# Tuning a minibinder against a dinitrogenase iron-molybdenum cofactor protein

The target is a dinitrogenase iron-molybdenum cofactor protein, or possibly one domain of it.

Target sequence: MMRKRIAIPTQGTAGLDDQVEEHFGRAKHYTLIDVEDGKIVKTEVLDVPYAEHDPGDLPNWLHSQAADAVLAWGMGPRAVEFFEGLGIEVVTGAAGPVRDVVAGYINGNLKTIEWVEPEGHGQGHGHHH

Starting binder sequence: SREEAIAMLEQEKAEAEAEYLELRKLYKNSGDDAARFGFKIYEANYFAYDYLLSKMIRELEAQ

Predicted structure:
């Protein structure tokens, strides 16, 4: 039985009833959701402990909270590298109500249906959009 | 009890974090190189400790 801890930057402290904070680096709160057997078994809201932080501070902090994945609207490639180096899965395109984002992640639907990666990557050779 | 063990670990996490944040405020950007270097070593150990506490709580919750 595998329990997975998902971290989501949120606009406030309402947990599953909150909204994703689209500005990853400016989020003041994270909602951590434990999912086991396709069900939410725990939610916890944490305050980001730093007034100012260096690029690795948030990934290190979320790792120290035992997060297995971070779900955010977007983040820069350096932040992705930090998270992946710590073994934390990064899912981009997360927006809107936290409850819906978690449900989509559990079912795998959010990644494949509701979000398209920005057009900028892959544009370096004769391929046109 | 399991509940009491979790509460004790959560209290320890909170106390360790409060101490870390105070030391970070004092030393992270200290002009004294030795103090700043000592803080970076302490910081790495703190994150490892906090991770251990988080994993212990997670293990207890899964029982």
């Amino acid at each position: 039985m595998m329990r997975k801890r998902i971290a989501i930057p949120t606009q406030g402290t309402a947990g599953l009833d909150d909204q994703v904070e689209e500005h990853f680096g400016r989020a003041k709160h994270y909602t951590l959701i434990d999912v086991e057997d396709g069900k939410i078994v725990k939610t916890e809201v944490l305050d980001v402990p730093y007034a100012e932080h260096d690029p690795g501070d948030l990934p290190n902090w979320l790792h120290s909270q035992a997060a297995d994945a971070v779900l955010a609207w977007g983040m820069g490639p350096r932040a992705v590298e930090f998270f992946e180096g710590l073994g934390i899965e990064v899912v981009t395109g997360a927006a809107g109500p936290v409850r819906d984002v978690v449900a989509g992640y559990i079912n795998g639907n959010l990644k494949t249906i509701e979000w398209v990666e920005p057009e900028g990557h892959g544009q370096g050779h004769g391929h046109h959009h | 009890s399991r509940e009491e063990a979790i509460a004790m670990l959560e209290q320890e996490k909170a106390e360790a974090e409060a101490e870390y944040l105070e030391l970070r405020k004092l030393y992270k950007n200290s002009g004294d190189d030795a103090a700043r270097f000592g803080f970076k070593i302490y910081e790495a150990n703190y994150f490892a400790y906090d991770y251990l506490l988080s994993k212990m709580i997670r293990e207890l919750e899964a029982q």

Every structure and outcome here is a computational prediction, not an assay result.

## 1. E43Q/F47W/S54T

On binder helix 2, Glu43 sits near the target's like-charged Asp57, Phe47 rests against its Asn60 and Trp61, and Ser54 hydrogen-bonds to its Ser64 backbone and touches its Gln65. Is this variant a downgrade from the start?

Result: No, a predicted upgrade, and all three replacements carry forward.

Gln43 only grazes target Asp57, Trp47 lies against target Asp57 and Asn60, and Thr54 keeps serine's contacts while reaching target Ala66. Relieved repulsion and fuller packing may outweigh lost salt bridges to target Arg3 and Asp68, but no single replacement can claim the credit.

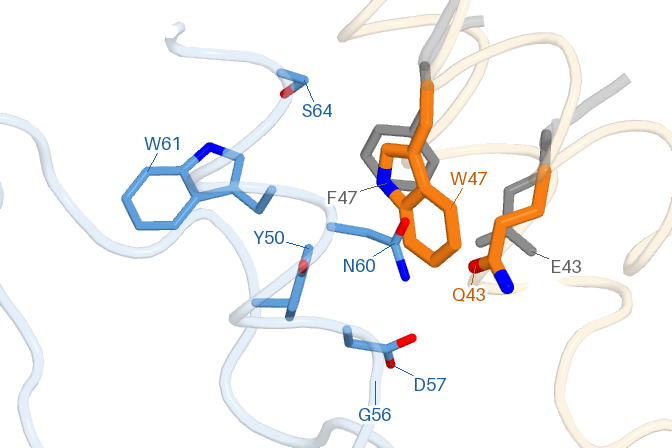
F47W and E43Q near target Asp57, Asn60 and Trp61, with old side chains gray, new ones orange and target residues blue. These views use one predicted model apiece and draw its polar contacts as dashes; the discussion ignores those that don't recur across predictions.

## 2. W47H/R58A

Binder Trp47 contacts target Asp57 and Asn60, while Arg58, farther along helix 2, sits near the target's positive Arg5. Is replacing both beneficial, detrimental or neutral?

Result: Strongly detrimental, by prediction.

The variant has no reliable binding pose. Both side chains shrink, so lost packing is a plausible cause.

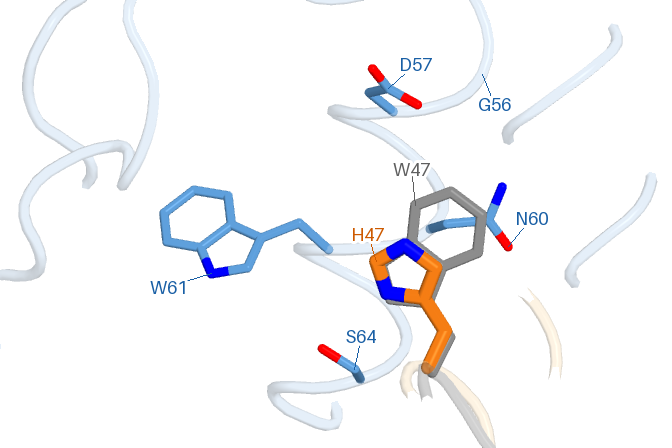
W47H overlaid on the earlier design's pose, near target Asp57, Asn60 and Trp61.

## 3. K13I/R24V

On binder helix 1, Lys13 hydrogen-bonds to target Gln65. Binder Arg24 leans on the target's Tyr50, hydrogen-bonds to its Glu52 backbone and forms a salt bridge with its Asp57. Does this variant retain less predicted affinity than the best design so far?

Result: Yes, it is predicted to retain far less.

Its placement is uncertain. Isoleucine and valine side chains cannot form hydrogen bonds or salt bridges, which probably matters on this polar surface.

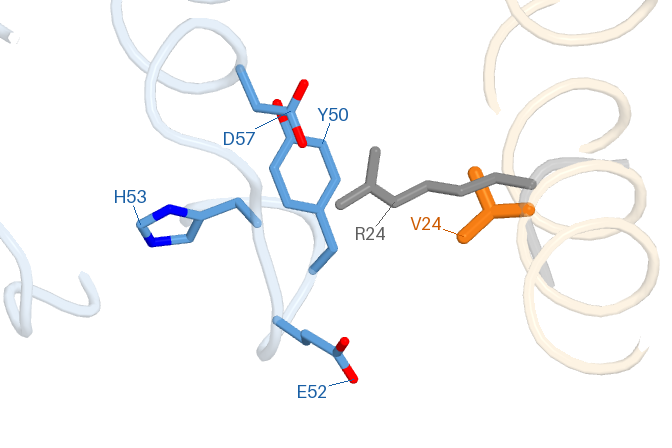
R24V overlaid on the earlier design's pose, near target Tyr50, Glu52 and Asp57.

## 4. K40M/W47Y

On binder helix 2, Lys40 forms a salt bridge with target Asp54, and Trp47 meets target Asp57 and Asn60. Should this variant count as a downgrade?

Result: Yes, a predicted downgrade.

Met40 finds no lasting partner, while Tyr47 hydrogen-bonds to the target's Tyr50 and touches its Asn60 and Trp61. Binder Glu61 also ends up near the target's like-charged Asp34. Poorer charge pairing or the smaller ring could be responsible.

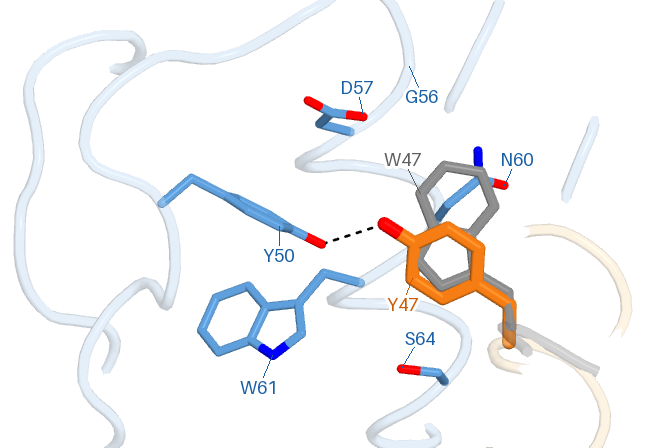
W47Y beside target Tyr50, Asn60 and Trp61.

## 5. K13Y/E17L

On binder helix 1, Lys13 hydrogen-bonds to target Gln65, and Glu17 brushes target Pro49 and Trp61. Which label fits this pair: beneficial, detrimental or neutral?

Result: Detrimental, with a large predicted loss.

No dependable pose emerges. This second setback involving Lys13 suggests its hydrogen bond is useful, although another replacement accompanies it each time.

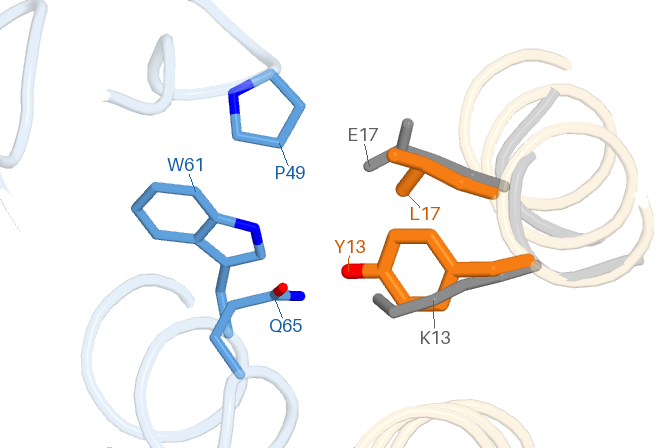
K13Y and E17L overlaid on the earlier design's pose, near target Pro49, Trp61 and Gln65.

## 6. Y51R

Tyr51, on binder helix 2, lies against target His63 and Ser64. Does arginine here leave less predicted affinity?

Result: No, the variant is predicted to hold more, and Y51R joins the best design so far.

Arg51 preserves that packing and adds hydrogen bonds to the backbone and side chain of target His63. Its long stem apparently substitutes for the ring, while its tip supplies hydrogen-bond donors where the target can accept them.

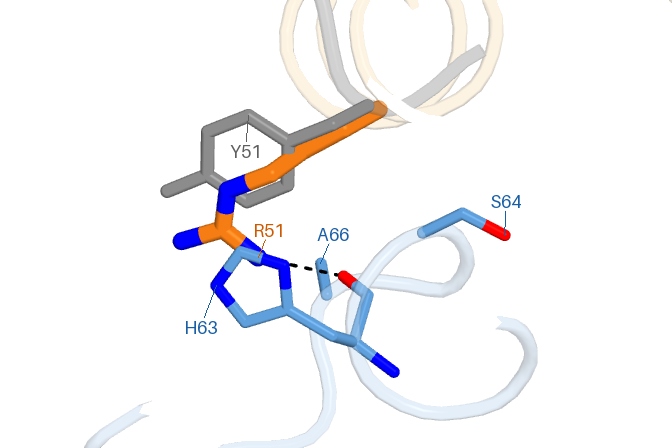
Y51R beside target His63, Ser64 and Ala66.

## 7. E17Q

Glu17, on binder helix 1, now only skims target Pro49. Glutamine has a similar shape without the charge. Is this a downgrade from the best design so far?

Result: Yes, a large predicted downgrade.

Gln17 brushes target Pro49 and Trp61, and binder Arg51 loses its hydrogen bond to the side chain of target His63. These small shifts do not readily explain so large a drop.

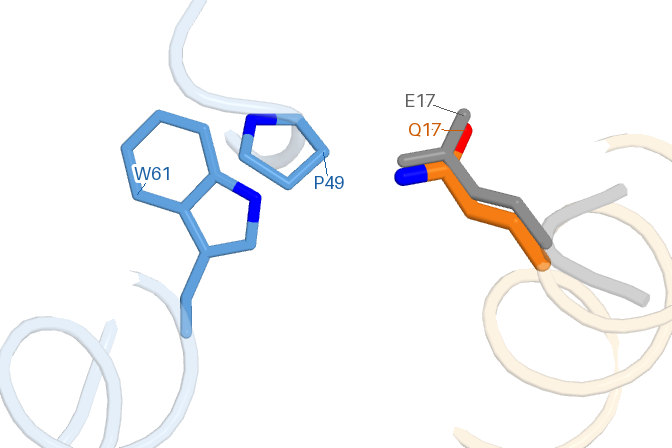
E17Q beside target Pro49 and Trp61.

## 8. L21Y

Leu21, on binder helix 1, makes a nonpolar contact with target Pro49. Is tyrosine beneficial, detrimental or neutral here?

Result: Severely detrimental in the prediction.

The binder cannot be placed with confidence. A long, rigid aromatic side chain may fit poorly where leucine meets the proline ring.

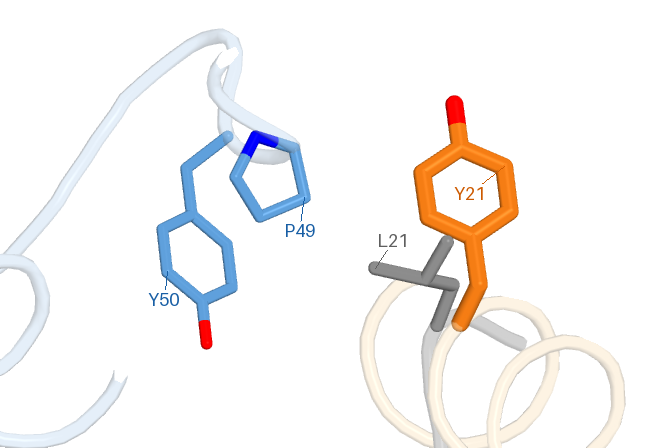
L21Y with target Pro49 and Tyr50.

## 9. D50Y/T54D

On binder helix 2, Asp50 hydrogen-bonds to target Ser64 and Gln65. Binder Thr54 bonds to the backbone of that serine and rests against that glutamine. Does this variant keep less predicted affinity?

Result: Yes, it is expected to keep much less.

No convincing pose is found. Tyrosine may be too bulky to reproduce aspartate's hydrogen bonds, while the new Asp54 on the binder lacks threonine's hydroxyl donor and methyl group.

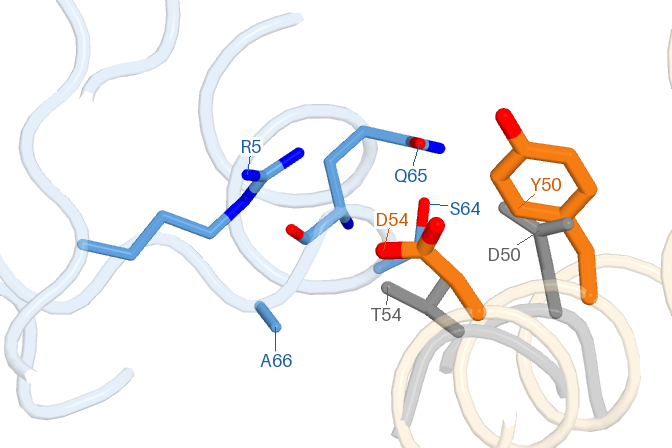
D50Y and T54D overlaid on the earlier design's pose, near target Ser64, Gln65 and Ala66.

## 10. K13H/R24Y/A62D

On binder helix 1, Lys13 bonds to target Gln65, and Arg24 engages target Tyr50, Glu52 and Asp57. Ala62, at the end of binder helix 2, grazes target Arg3. Should we call this variant a downgrade?

Result: Yes, a steep predicted downgrade.

The binding geometry is unresolved. Losing Arg24's salt bridge is a plausible cause, shared with variant 3, but the other replacements could contribute.

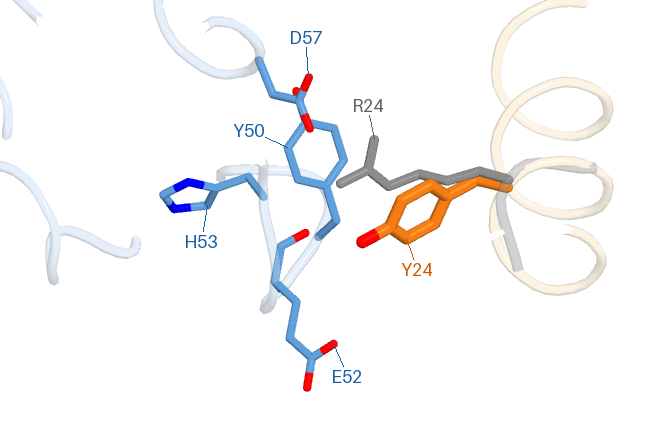
R24Y overlaid on the earlier design's pose, near target Tyr50, Glu52 and Asp57.

## 11. D50F/R51F/E61V

Along binder helix 2, Asp50 hydrogen-bonds to target Ser64 and Gln65, Arg51 bonds to target His63, and Glu61 forms a salt bridge with target Lys42. Is this set beneficial, detrimental or neutral?

Result: Detrimental, by a wide predicted margin.

There is no trustworthy pose. None of these hydrophobic side chains can make the old polar bonds, and any added packing seems unable to compensate.

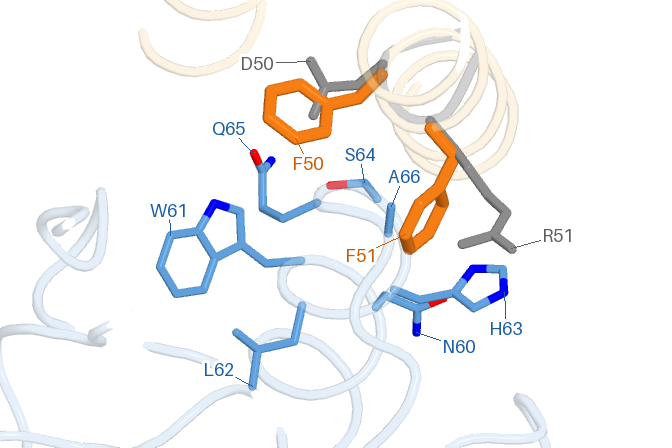
R51F and D50F overlaid on the earlier design's pose, near target His63, Ser64 and Gln65.

## 12. L21R

Binder Leu21 sits against target Pro49. With arginine at this helix 1 position, is there less predicted affinity than in the best design so far?

Result: Yes, computed affinity falls.

Arg21 still touches target Pro49 and hydrogen-bonds to its backbone. Binder Tyr20 and Trp47 gain contacts with target Tyr50, and binder Lys40 pairs with target Asp54. These gains do not explain the decline, though partly burying a charge beside proline may be costly.

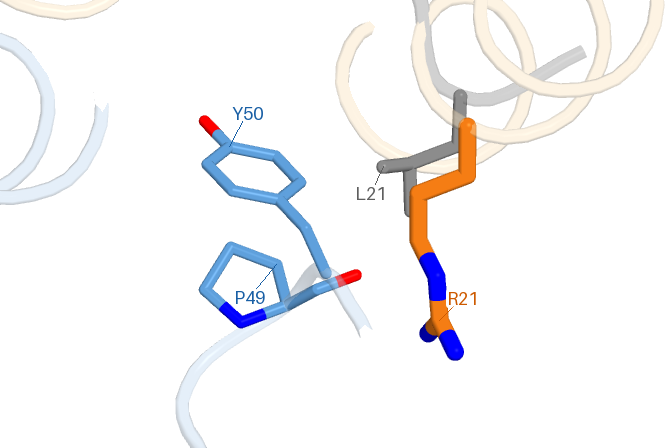
L21R beside target Pro49 and Tyr50.

## 13. K28Q

Lys28, in the binder's loop, forms a salt bridge with target Asp54. Is glutamine a downgrade?

Result: Yes, a major one in the prediction.

Gln28 hydrogen-bonds to target Asp54 and Asp57, and binder Lys40 picks up a salt bridge to target Asp54. Neutral hydrogen bonds appear to be a poor substitute for a positive charge facing this acidic patch.

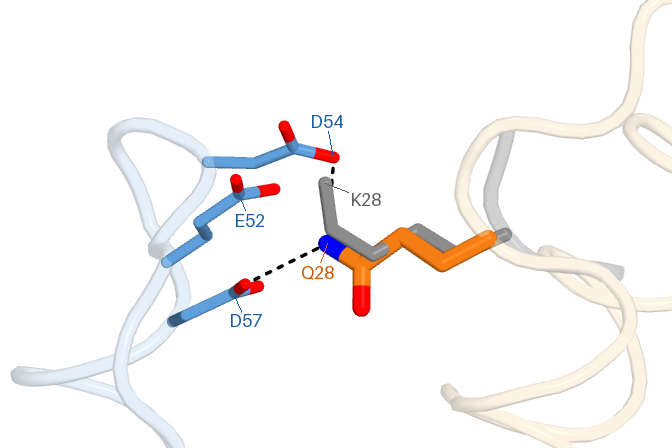
K28Q beside target Glu52, Asp54 and Asp57.

## 14. E17Q/R58L

Glu17, on binder helix 1, skims target Pro49. Arg58, on binder helix 2, forms a salt bridge with target Asp34 but presses against the target's like-charged Arg5. Is this pair beneficial, detrimental or neutral?

Result: Beneficial, with a large predicted gain, and both replacements carry forward.

Gln17 remains peripheral, while Leu58 keeps the contact with target Arg5. Variant 7 differs only in having Arg58, so the gain points to R58L. Packing against Arg5 without repulsion is probably worth more than the lost salt bridge. Alanine also removes the charge in variant 2, but offers little packing and comes with W47H.

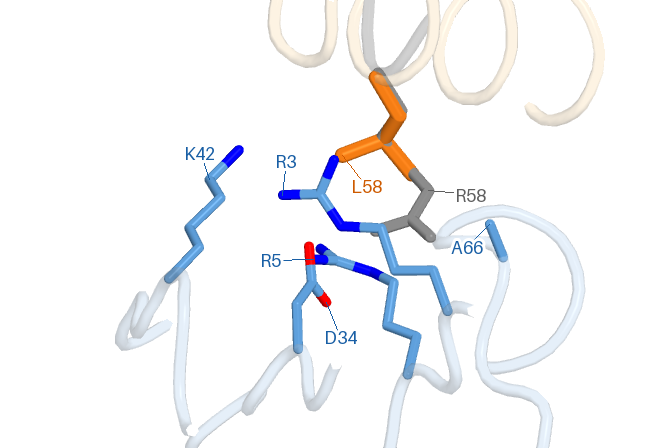
R58L beside target Arg5, Asp34 and Lys42.

## 15. W47F/L58R

On binder helix 2, Trp47 touches target Asn60 and Leu58 touches target Arg5. Does restoring both starting residues leave less predicted affinity?

Result: Yes, modelled affinity is lower.

Phe47 contacts target Asn60 and Trp61. Arg58 regains its salt bridge to target Asp34 and again puts a positive charge beside target Arg5. That fits the repulsion explanation, though the smaller ring may also matter.

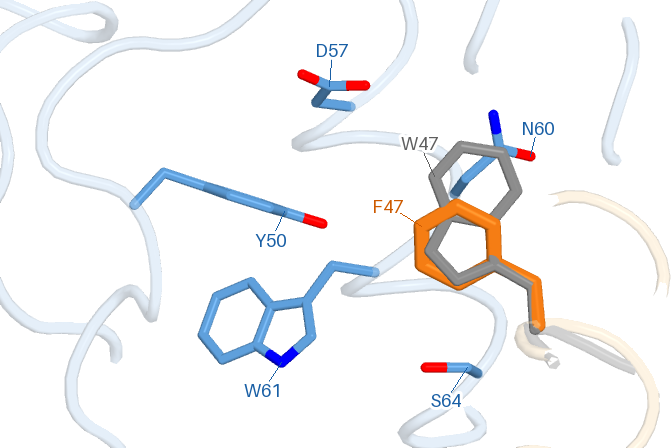
W47F beside target Asn60 and Trp61.

## 16. L21V/K55W/L58M

Leu21, on binder helix 1, now rests on target Pro49 and Tyr50. On binder helix 2, Lys55 grazes target Ala66 and Leu58 meets target Arg5. Is this variant a downgrade from the best design so far?

Result: Yes, a large predicted downgrade.

Its pose is too uncertain to read. Valine may not reach far enough, tryptophan may crowd the interface, or methionine may fit less snugly.

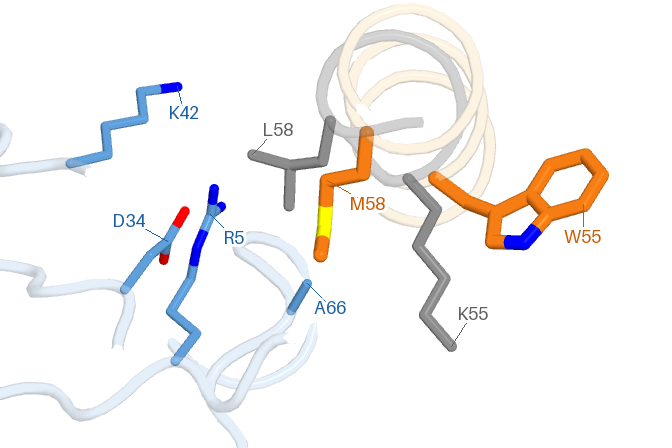
L58M and K55W near target Arg5, Asp34 and Ala66.

## What this target wants from a binder

The overall best is variant 14, which carries E17Q/E43Q/F47W/Y51R/S54T/R58L. It has a confidently modelled interface and is predicted to bind far better than the start.

Final binder sequence: SREEAIAMLEQEKAEAQAEYLELRKLYKNSGDDAARFGFKIYQANYWAYDRLLTKMILELEAQ

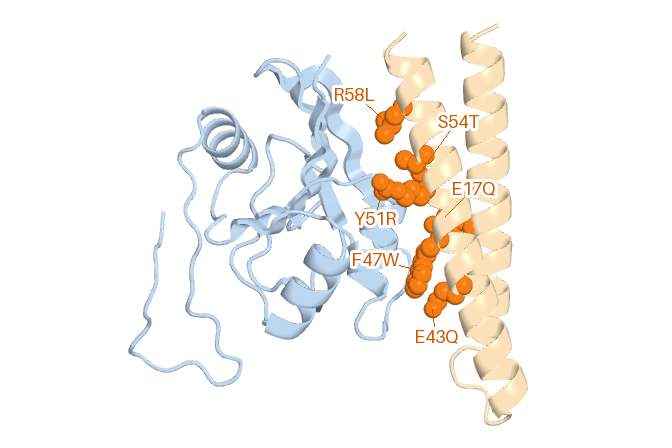
The final complex, with the target pale blue, the binder pale orange and side chains that differ from the start as orange spheres.

On binder helix 1 and the loop, the predictions favor positive charges facing the target's acidic patch: Arg24 for target Asp57 and Lys28 for target Asp54. They prefer Leu21 against target Pro49 and Tyr50 over tyrosine or arginine. More tentatively, they support Lys13 as a hydrogen-bond donor to target Gln65.

On binder helix 2, they favor polar side chains, Asp50, Arg51 and Thr54, that hydrogen-bond along the target's His63 to Gln65 stretch, and nonpolar Leu58 against target Arg5. The best design also has bulky Trp47 against target Asn60, neutral Gln43 replacing an acid near target Asp57, and Glu61 paired with target Lys42, although these positions are only tested in combinations.

The predictions argue against placing like charges together, trading polar anchors for hydrophobic bulk, and assuming that extra contacts alone make a better binder.